Engineer: A lone histidine sits on a helix in this binding site, across from a stretch of sheet. The target is a SnoaL-like domain-containing protein from Actinomycetes, possibly just one domain of it.

Target sequence: MTDTARQFMTEFFTSFTREITADGSDPGPVVDRYYTPDIVQTADGIRIDRERLVAHIRPVRKNLADFAFEVHEALRDGERIAARFTIHATDRRGRRTATEVHLFGELAPDGRIRRTHQLSRTIKDPEADGTSPRGEEASKEGDGP

Starting minibinder, 63 residues: SDLDEEDAEELLPVMRALKAEGTFRGRPTRALGFYSYWIPSSRRWVAFPNVTPEEIEAVAARL

Modelled complex:
Amino acid sequence: MTDTARQFMTEFFTSFTREITADGSDPGPVVDRYYTPDIVQTADGIRIDRERLVAHIRPVRKNLADFAFEVHEALRDGERIAARFTIHATDRRGRRTATEVHLFGELAPDGRIRRTHQLSRTIKDPEADGTSPRGEEASKEGDGP
Amino acid sequence: SDLDEEDAEELLPVMRALKAEGTFRGRPTRALGFYSYWIPSSRRWVAFPNVTPEEIEAVAARL
Repeated sequence: MTDTARQFMTEFFTSFTREITADGSDPGPVVDRYYTPDIVQTADGIRIDRERLVAHIRPVRKNLADFAFEVHEALRDGERIAARFTIHATDRRGRRTATEVHLFGELAPDGRIRRTHQLSRTIKDPEADGTSPRGEEASKEGDGP
Repeated sequence: SDLDEEDAEELLPVMRALKAEGTFRGRPTRALGFYSYWIPSSRRWVAFPNVTPEEIEAVAARL
């Protein structure tokens, strides 16, 4: 059960992030494929609706060169999900951060996310200076652009 | 928690603009590994990809 939930969350976030950063993709339709029209994501106390999710894609495209999701644990019970994961991000200057996210959420019956509540903590990756690790193999965050 | 001076110089104009909009006072979120502020007047985000909250507060203290 937990392995299935981890796989779902990993694929969800990675696929979403890959799609929003793909050349020529239209951000609105991509968001609609993963989130319901009435989505509200509460991230660190800030409410983010569909408009704000769509609008965040622009700075993601501007700044993000590479990413990877590491899902540590996840649970799914019907339409309720919970996950703890780390987003490893590389900016266009080659600098890296790690953001650990704790997320509780609700899925619509069709599997799109309808609500999340999440807290996060970001640290800089001390091993990031000067080395170019896994540059081509990109995976993107799914907890809102 | 050290932000080099080049990064601080990139942040200062953005922080001044946020302060002028009245949005600066602690309404950031961390989405997708970015430290982001929503700007209501332009309906856009300003995002900082390689910073921590402590580093942003240190730059803000220079305003």

Analyst: That histidine is the target's H56. The structures and mutation effects here all come from computation, with no experiment behind them.

Engineer: In the binder's loops, F34 rests against the target's V60, N63 and L64, and P49 against its N63 and D91. Does F34W/P49Q make a weaker binder?

Analyst: Yes, far weaker by prediction. The variant has no reliable placement on the target, so its contacts can't be read. Tryptophan may be too bulky, or glutamine may loosen a loop that proline stiffens. The starting design remains the baseline.

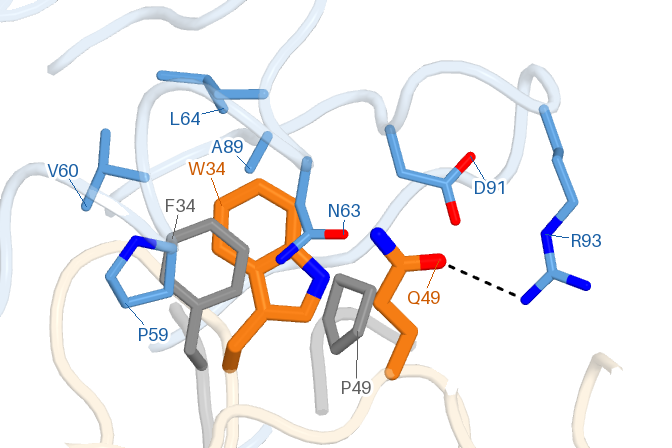
F34W/P49Q near the target's V60, N63, L64 and D91, with old side chains gray, new ones orange and target residues blue. Each close-up shows one of several predicted models, with close polar atoms joined by dashes; the text counts only contacts that most of the models share.

Engineer: The binder's L3, in the opening loop, has no lasting contact with the target. Should I worry about L3I?

Analyst: No, it's predicted to enhance binding, and becomes the baseline. I3 makes no lasting contact either. The binder's D4 gains a salt bridge to the target's R95, while its D7 loses one to R93, and its R30 and A47 also shed contacts. These shifts don't clearly explain the gain.

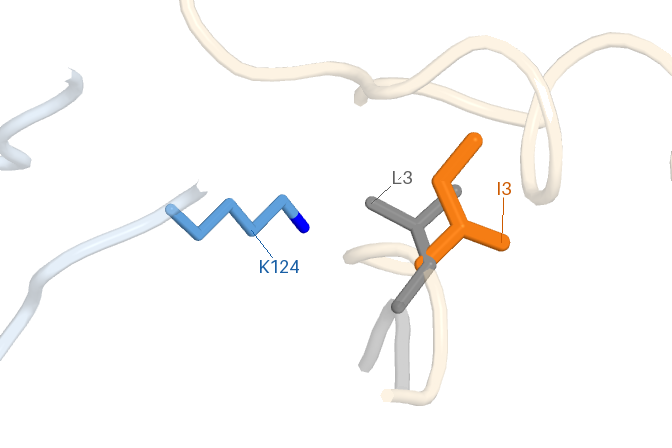
L3I, shown with the target's K124.

Engineer: In the binder's long central loop, R30 hydrogen-bonds to the target's T99 and T122, and A31 touches its H56. R30M/A31L: good idea or bad?

Analyst: Good idea; predicted affinity rises, and both mutations carry forward. M30 lies against the target's T99 and S120, and L31 reaches its I48 as well as H56. The binder's Y35 gains a hydrogen bond to the target's S120, though its W45 loses touch with I48. Burying more nonpolar surface probably helps, but neither mutation can be credited alone.

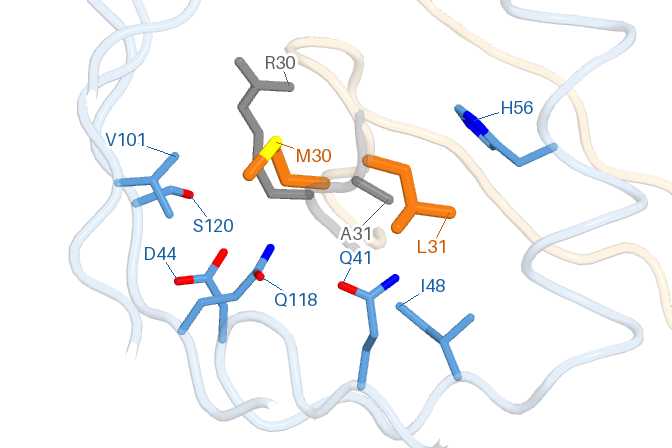
R30M/A31L among the target's I48, H56, Q118 and S120.

Engineer: Next door, the binder's T29 leans on the target's I46 and I48. Would T29P weaken binding?

Analyst: It's predicted to strengthen it, in fact, giving a new baseline. P29 keeps both isoleucine contacts. The binder's R27 now settles against the target's D44, forming a salt bridge with it and a hydrogen bond to the S120 backbone. Proline restricts backbone motion, so it may hold the loop in a shape that presents that arginine.

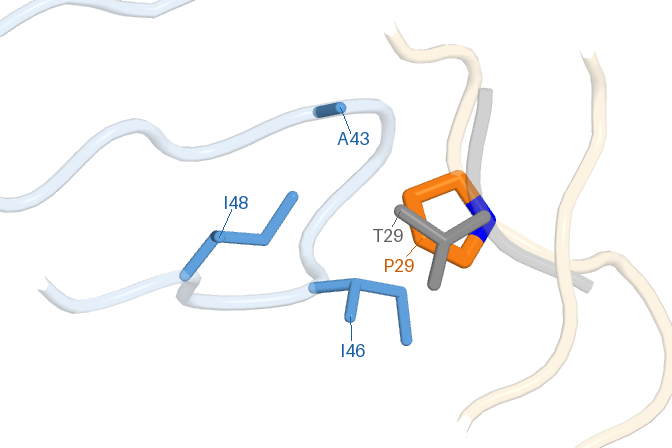
T29P beside the target's A43, I46 and I48.

Engineer: The binder's loop residue N50 touches the target's R95, and its backbone hydrogen-bonds to K124. Could N50A wreck binding?

Analyst: No, it seems to leave predicted binding about the same, so the baseline keeps N50. A50 preserves both interactions, while the binder's P29 picks up the target's A43 and its P49 backbone bonds to R95. The asparagine's amide appears dispensable.

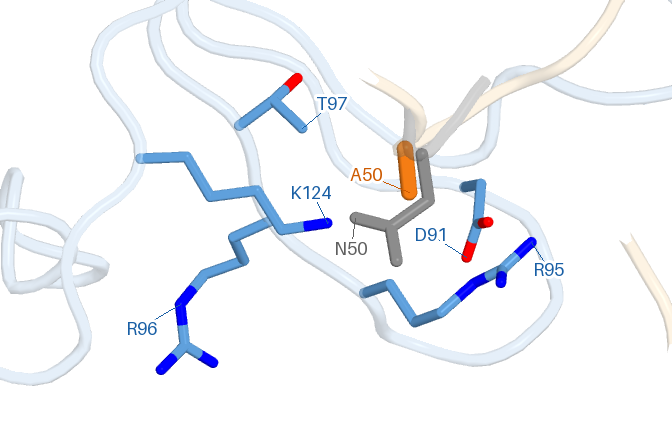
N50A near the target's D91, R95 and K124.

Engineer: Back to the binder's R27, with its links to the target's D44 and S120 backbone. Is R27Y a good idea?

Analyst: A bad one; predicted binding drops, and R27 stays. Tyrosine still lies against D44, but the salt bridge and hydrogen bond disappear. A neutral ring apparently can't replace a positive charge beside that aspartate.

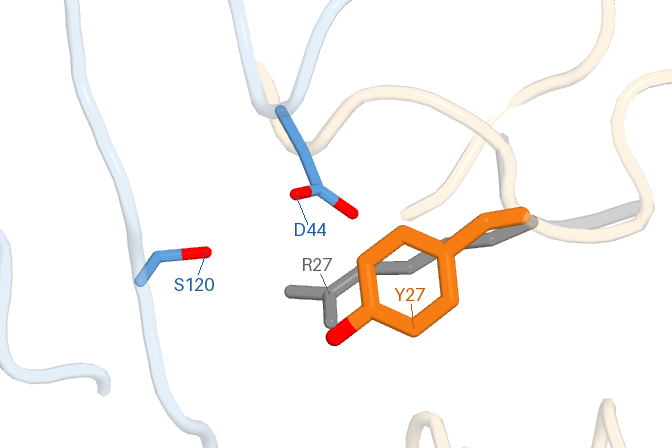
R27Y with the target's D44 and S120.

Engineer: S36, on the binder's first strand, hydrogen-bonds to the target's H56. If it changes along with that same arginine, is R27H/S36Y a weaker binder?

Analyst: Yes, weaker in the prediction, so neither is kept. H27 only grazes the target's I46, and Y36 rests on its H56 and P59 without the hydrogen bond. The binder's M30, F34 and Y35 also lose contacts. Both mutations remove polar interactions, so either could be responsible.

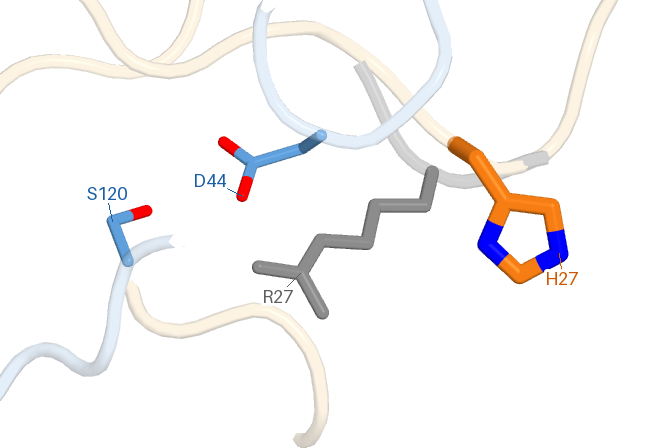
R27H with the target's D44 and S120.

Engineer: The binder's V51, in a loop, only brushes the target's T122 and K124. Is V51Y cause for concern?

Analyst: Yes, binding is predicted to worsen, and V51 stays. Y51 hydrogen-bonds to the target's R95, but the binder's D4 and E6 lose their salt bridges to R95 and R93, and its F34 leaves H56. The large ring may displace more useful partners from those arginines.

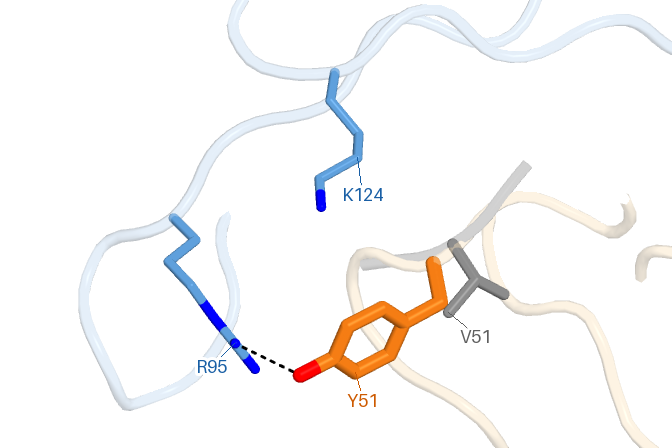
V51Y near the target's R95 and K124.

Engineer: On the binder's first strand, Y35 hydrogen-bonds to the target's S120 and T122, and S36 to its H56. Y35F/S36Y: good or bad?

Analyst: Bad; modelled affinity falls, and the baseline stands. F35 touches the target's T122 and Y36 its P59, but their hydrogen bonds are gone. The binder's L32 gains contacts with the target's T17 and F69, while its D4 loses the bridge to R95. The added nonpolar contact seems not to repay the lost polar bonds.

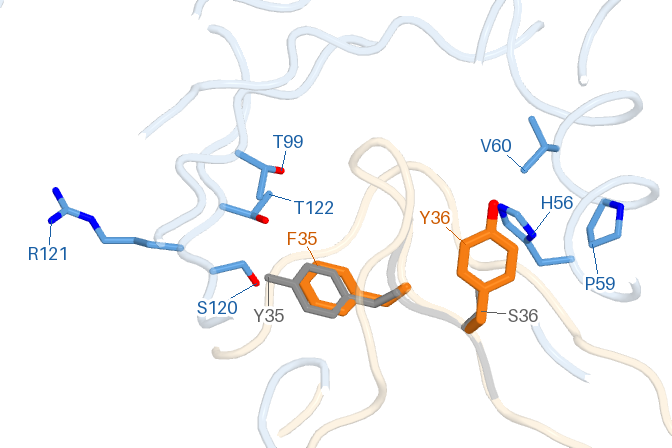
Y35F/S36Y among the target's H56, P59, S120 and T122.

Engineer: Suppose the binder keeps S36, and the mutations fall on R27, paired with the target's D44, and Y35, bonded to its S120 and T122. Does R27H/Y35F bind more weakly?

Analyst: Yes, that's the prediction, and it isn't adopted. H27 touches D44 without a salt bridge, and F35 meets T122 with no hydroxyl to bond through. Those losses are plausible causes, but neither mutation appears alone, so their shares are unknown.

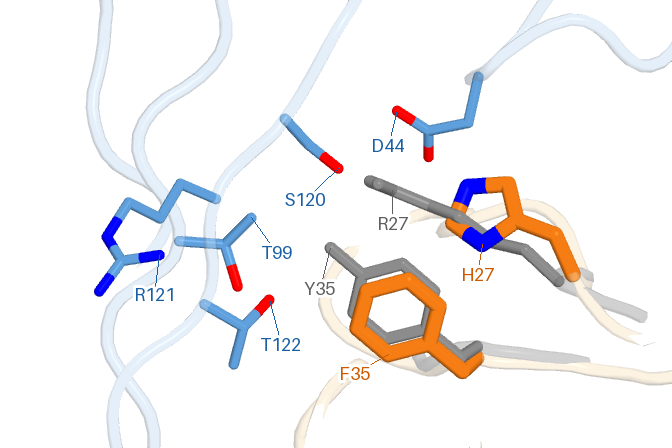
R27H/Y35F with the target's D44, S120 and T122.

Engineer: E55, on the binder's second helix, forms a salt bridge with the target's K124, which also bonds to the binder's N50 backbone. Should N50F/E55Y worry me?

Analyst: Yes, predicted binding is much worse, and both are dropped. F50 still touches the target's R95 but loses the backbone bond, and Y55 finds no stable partner. The binder's E54 takes over the bridge to K124, yet its R27 and M30 lose contacts. The pair may shift how the whole binder sits.

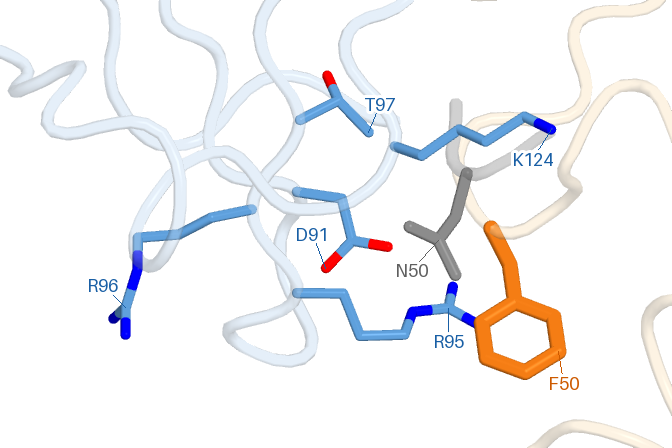
N50F near the target's D91, R95 and K124.

Engineer: The binder's P29 nestles against the target's I46 and I48. What about P29K, good idea or bad?

Analyst: Bad idea; computed binding declines, so proline stays. K29 hydrogen-bonds to the target's Q41 and touches its A43 and I48, but the binder's R27 loses its hold on D44 and S120. Threonine here lacks those R27 links too, which supports the idea that proline organizes the loop.

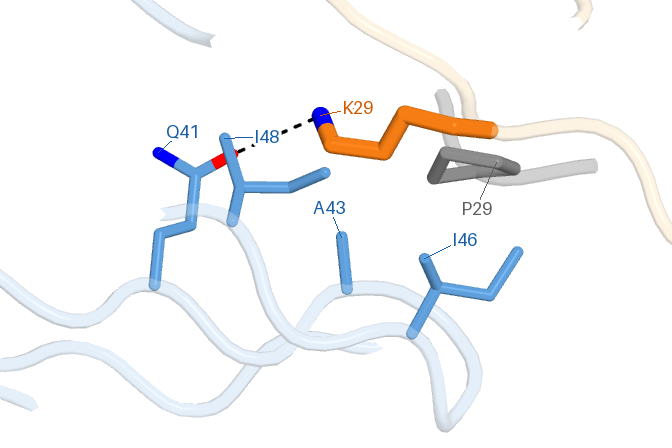
P29K among the target's Q41, A43, I46 and I48.

Engineer: The binder's M30 now lies against the target's I87, T99 and S120, with a backbone bond to Q118. G33, in the same loop, skims the target's I87, T97 and T99. Is M30S/G33D weaker?

Analyst: Far weaker, by prediction, and it's set aside. No trustworthy bound arrangement emerges. Serine may leave a gap where methionine sits, or aspartate may force charge and bulk into a tight spot.

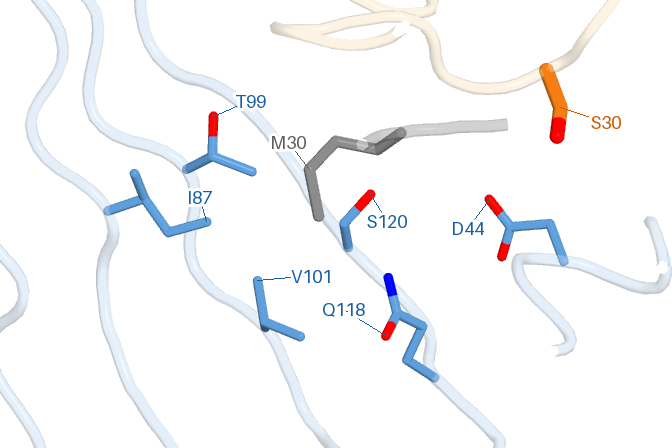
M30S, with the variant laid onto the earlier design's pose, near the target's I87, T99, Q118 and S120.

Engineer: Take the binder's N50 again, next to the target's R95 and backbone-bonded to its K124. Might N50E hurt?

Analyst: Yes, binding is expected to suffer, so N50 remains. E50 makes a salt bridge with R95, but sits near the target's negative D91 and loses the backbone bond. Since alanine keeps that bond and is tolerated, its loss and the charge repulsion are likelier causes than the missing amide.

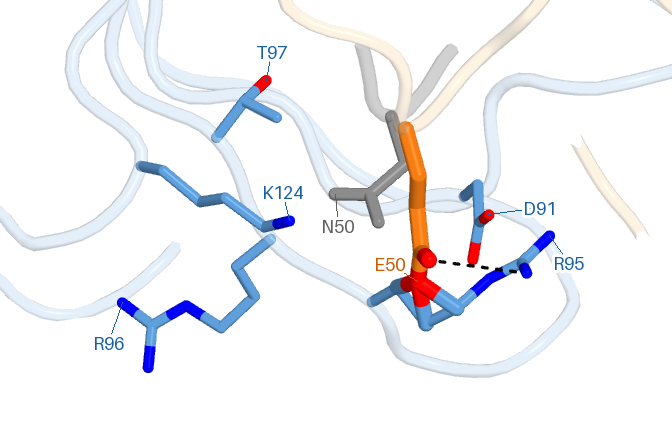
N50E near the target's D91, R95 and K124.

Engineer: The binder's R27 holds the target's D44 and S120, and its L31 rests on I48 and H56. R27E/L31A: good or bad?

Analyst: Bad; predicted affinity falls sharply, and the baseline holds. Neither new residue keeps a lasting contact, and the binder's P29 and M30 lose some of theirs. Glutamate is probably repelled by D44, while alanine gives up leucine's reach, though the effects can't be separated.

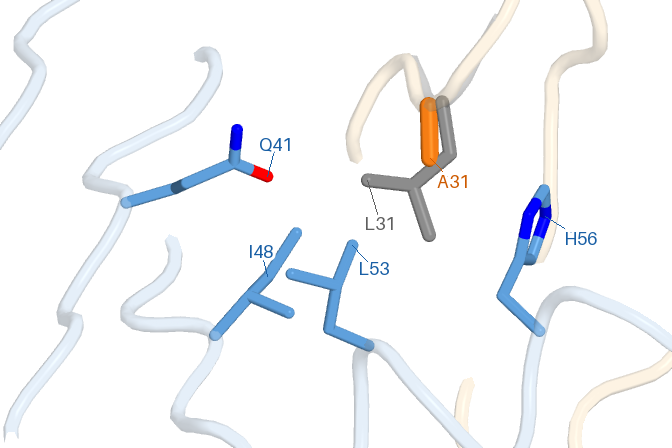
L31A near the target's Q41, I48, L53 and H56.

Engineer: A47, on the binder's second strand, makes only glancing contact with the target's P59 and N63. Does A47Y weaken binding?

Analyst: Yes, greatly, according to the prediction, so A47 stays. Y47 presses on P59, while the binder's P49 loses the target's N63 and its M30 loses the bond to Q118. There may be too little room for a ring, which would push the binder out of position.

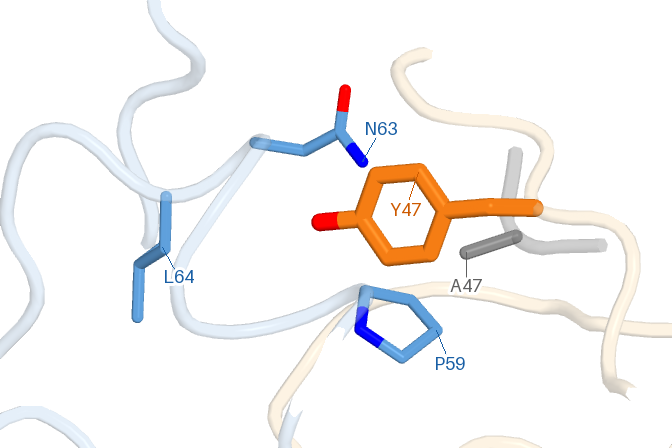
A47Y beside the target's P59, N63 and L64.

Engineer: Which design comes out best overall?

Analyst: The one carrying L3I/T29P/R30M/A31L. It's predicted to bind far better than the start, with a confidently modelled interface.

Final sequence: SDIDEEDAEELLPVMRALKAEGTFRGRPPMLLGFYSYWIPSSRRWVAFPNVTPEEIEAVAARL

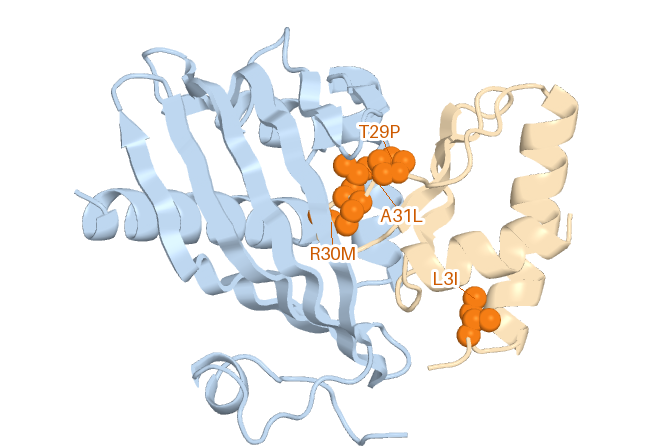
The final complex, with the target pale blue, the binder pale orange and side chains that differ from the start as orange spheres.

Engineer: So what does this target want from a binder?

Analyst: The predictions favor a firmly shaped central loop: arginine at binder position 27 for the target's D44, proline at 29 against its I46 and I48, and sizeable nonpolar side chains at 30 and 31 for its I87, T99 and H56. The binder's F34, W38 and W45 cover the helical side of the site, although the tryptophans are never varied. Hydroxyls at 35 and 36 appear useful for the target's S120, T122 and H56, on evidence from paired mutations only. At the rim, the binder's acidic D4, E6, D7 and E55 meet the target's R93, R95 and K124.

The predictions disfavor losing the positive charge at binder position 27, putting an acid at 50 near the target's D91, and adding bulky rings at 47 or 51. A new contact is favored only when the existing ones largely survive it.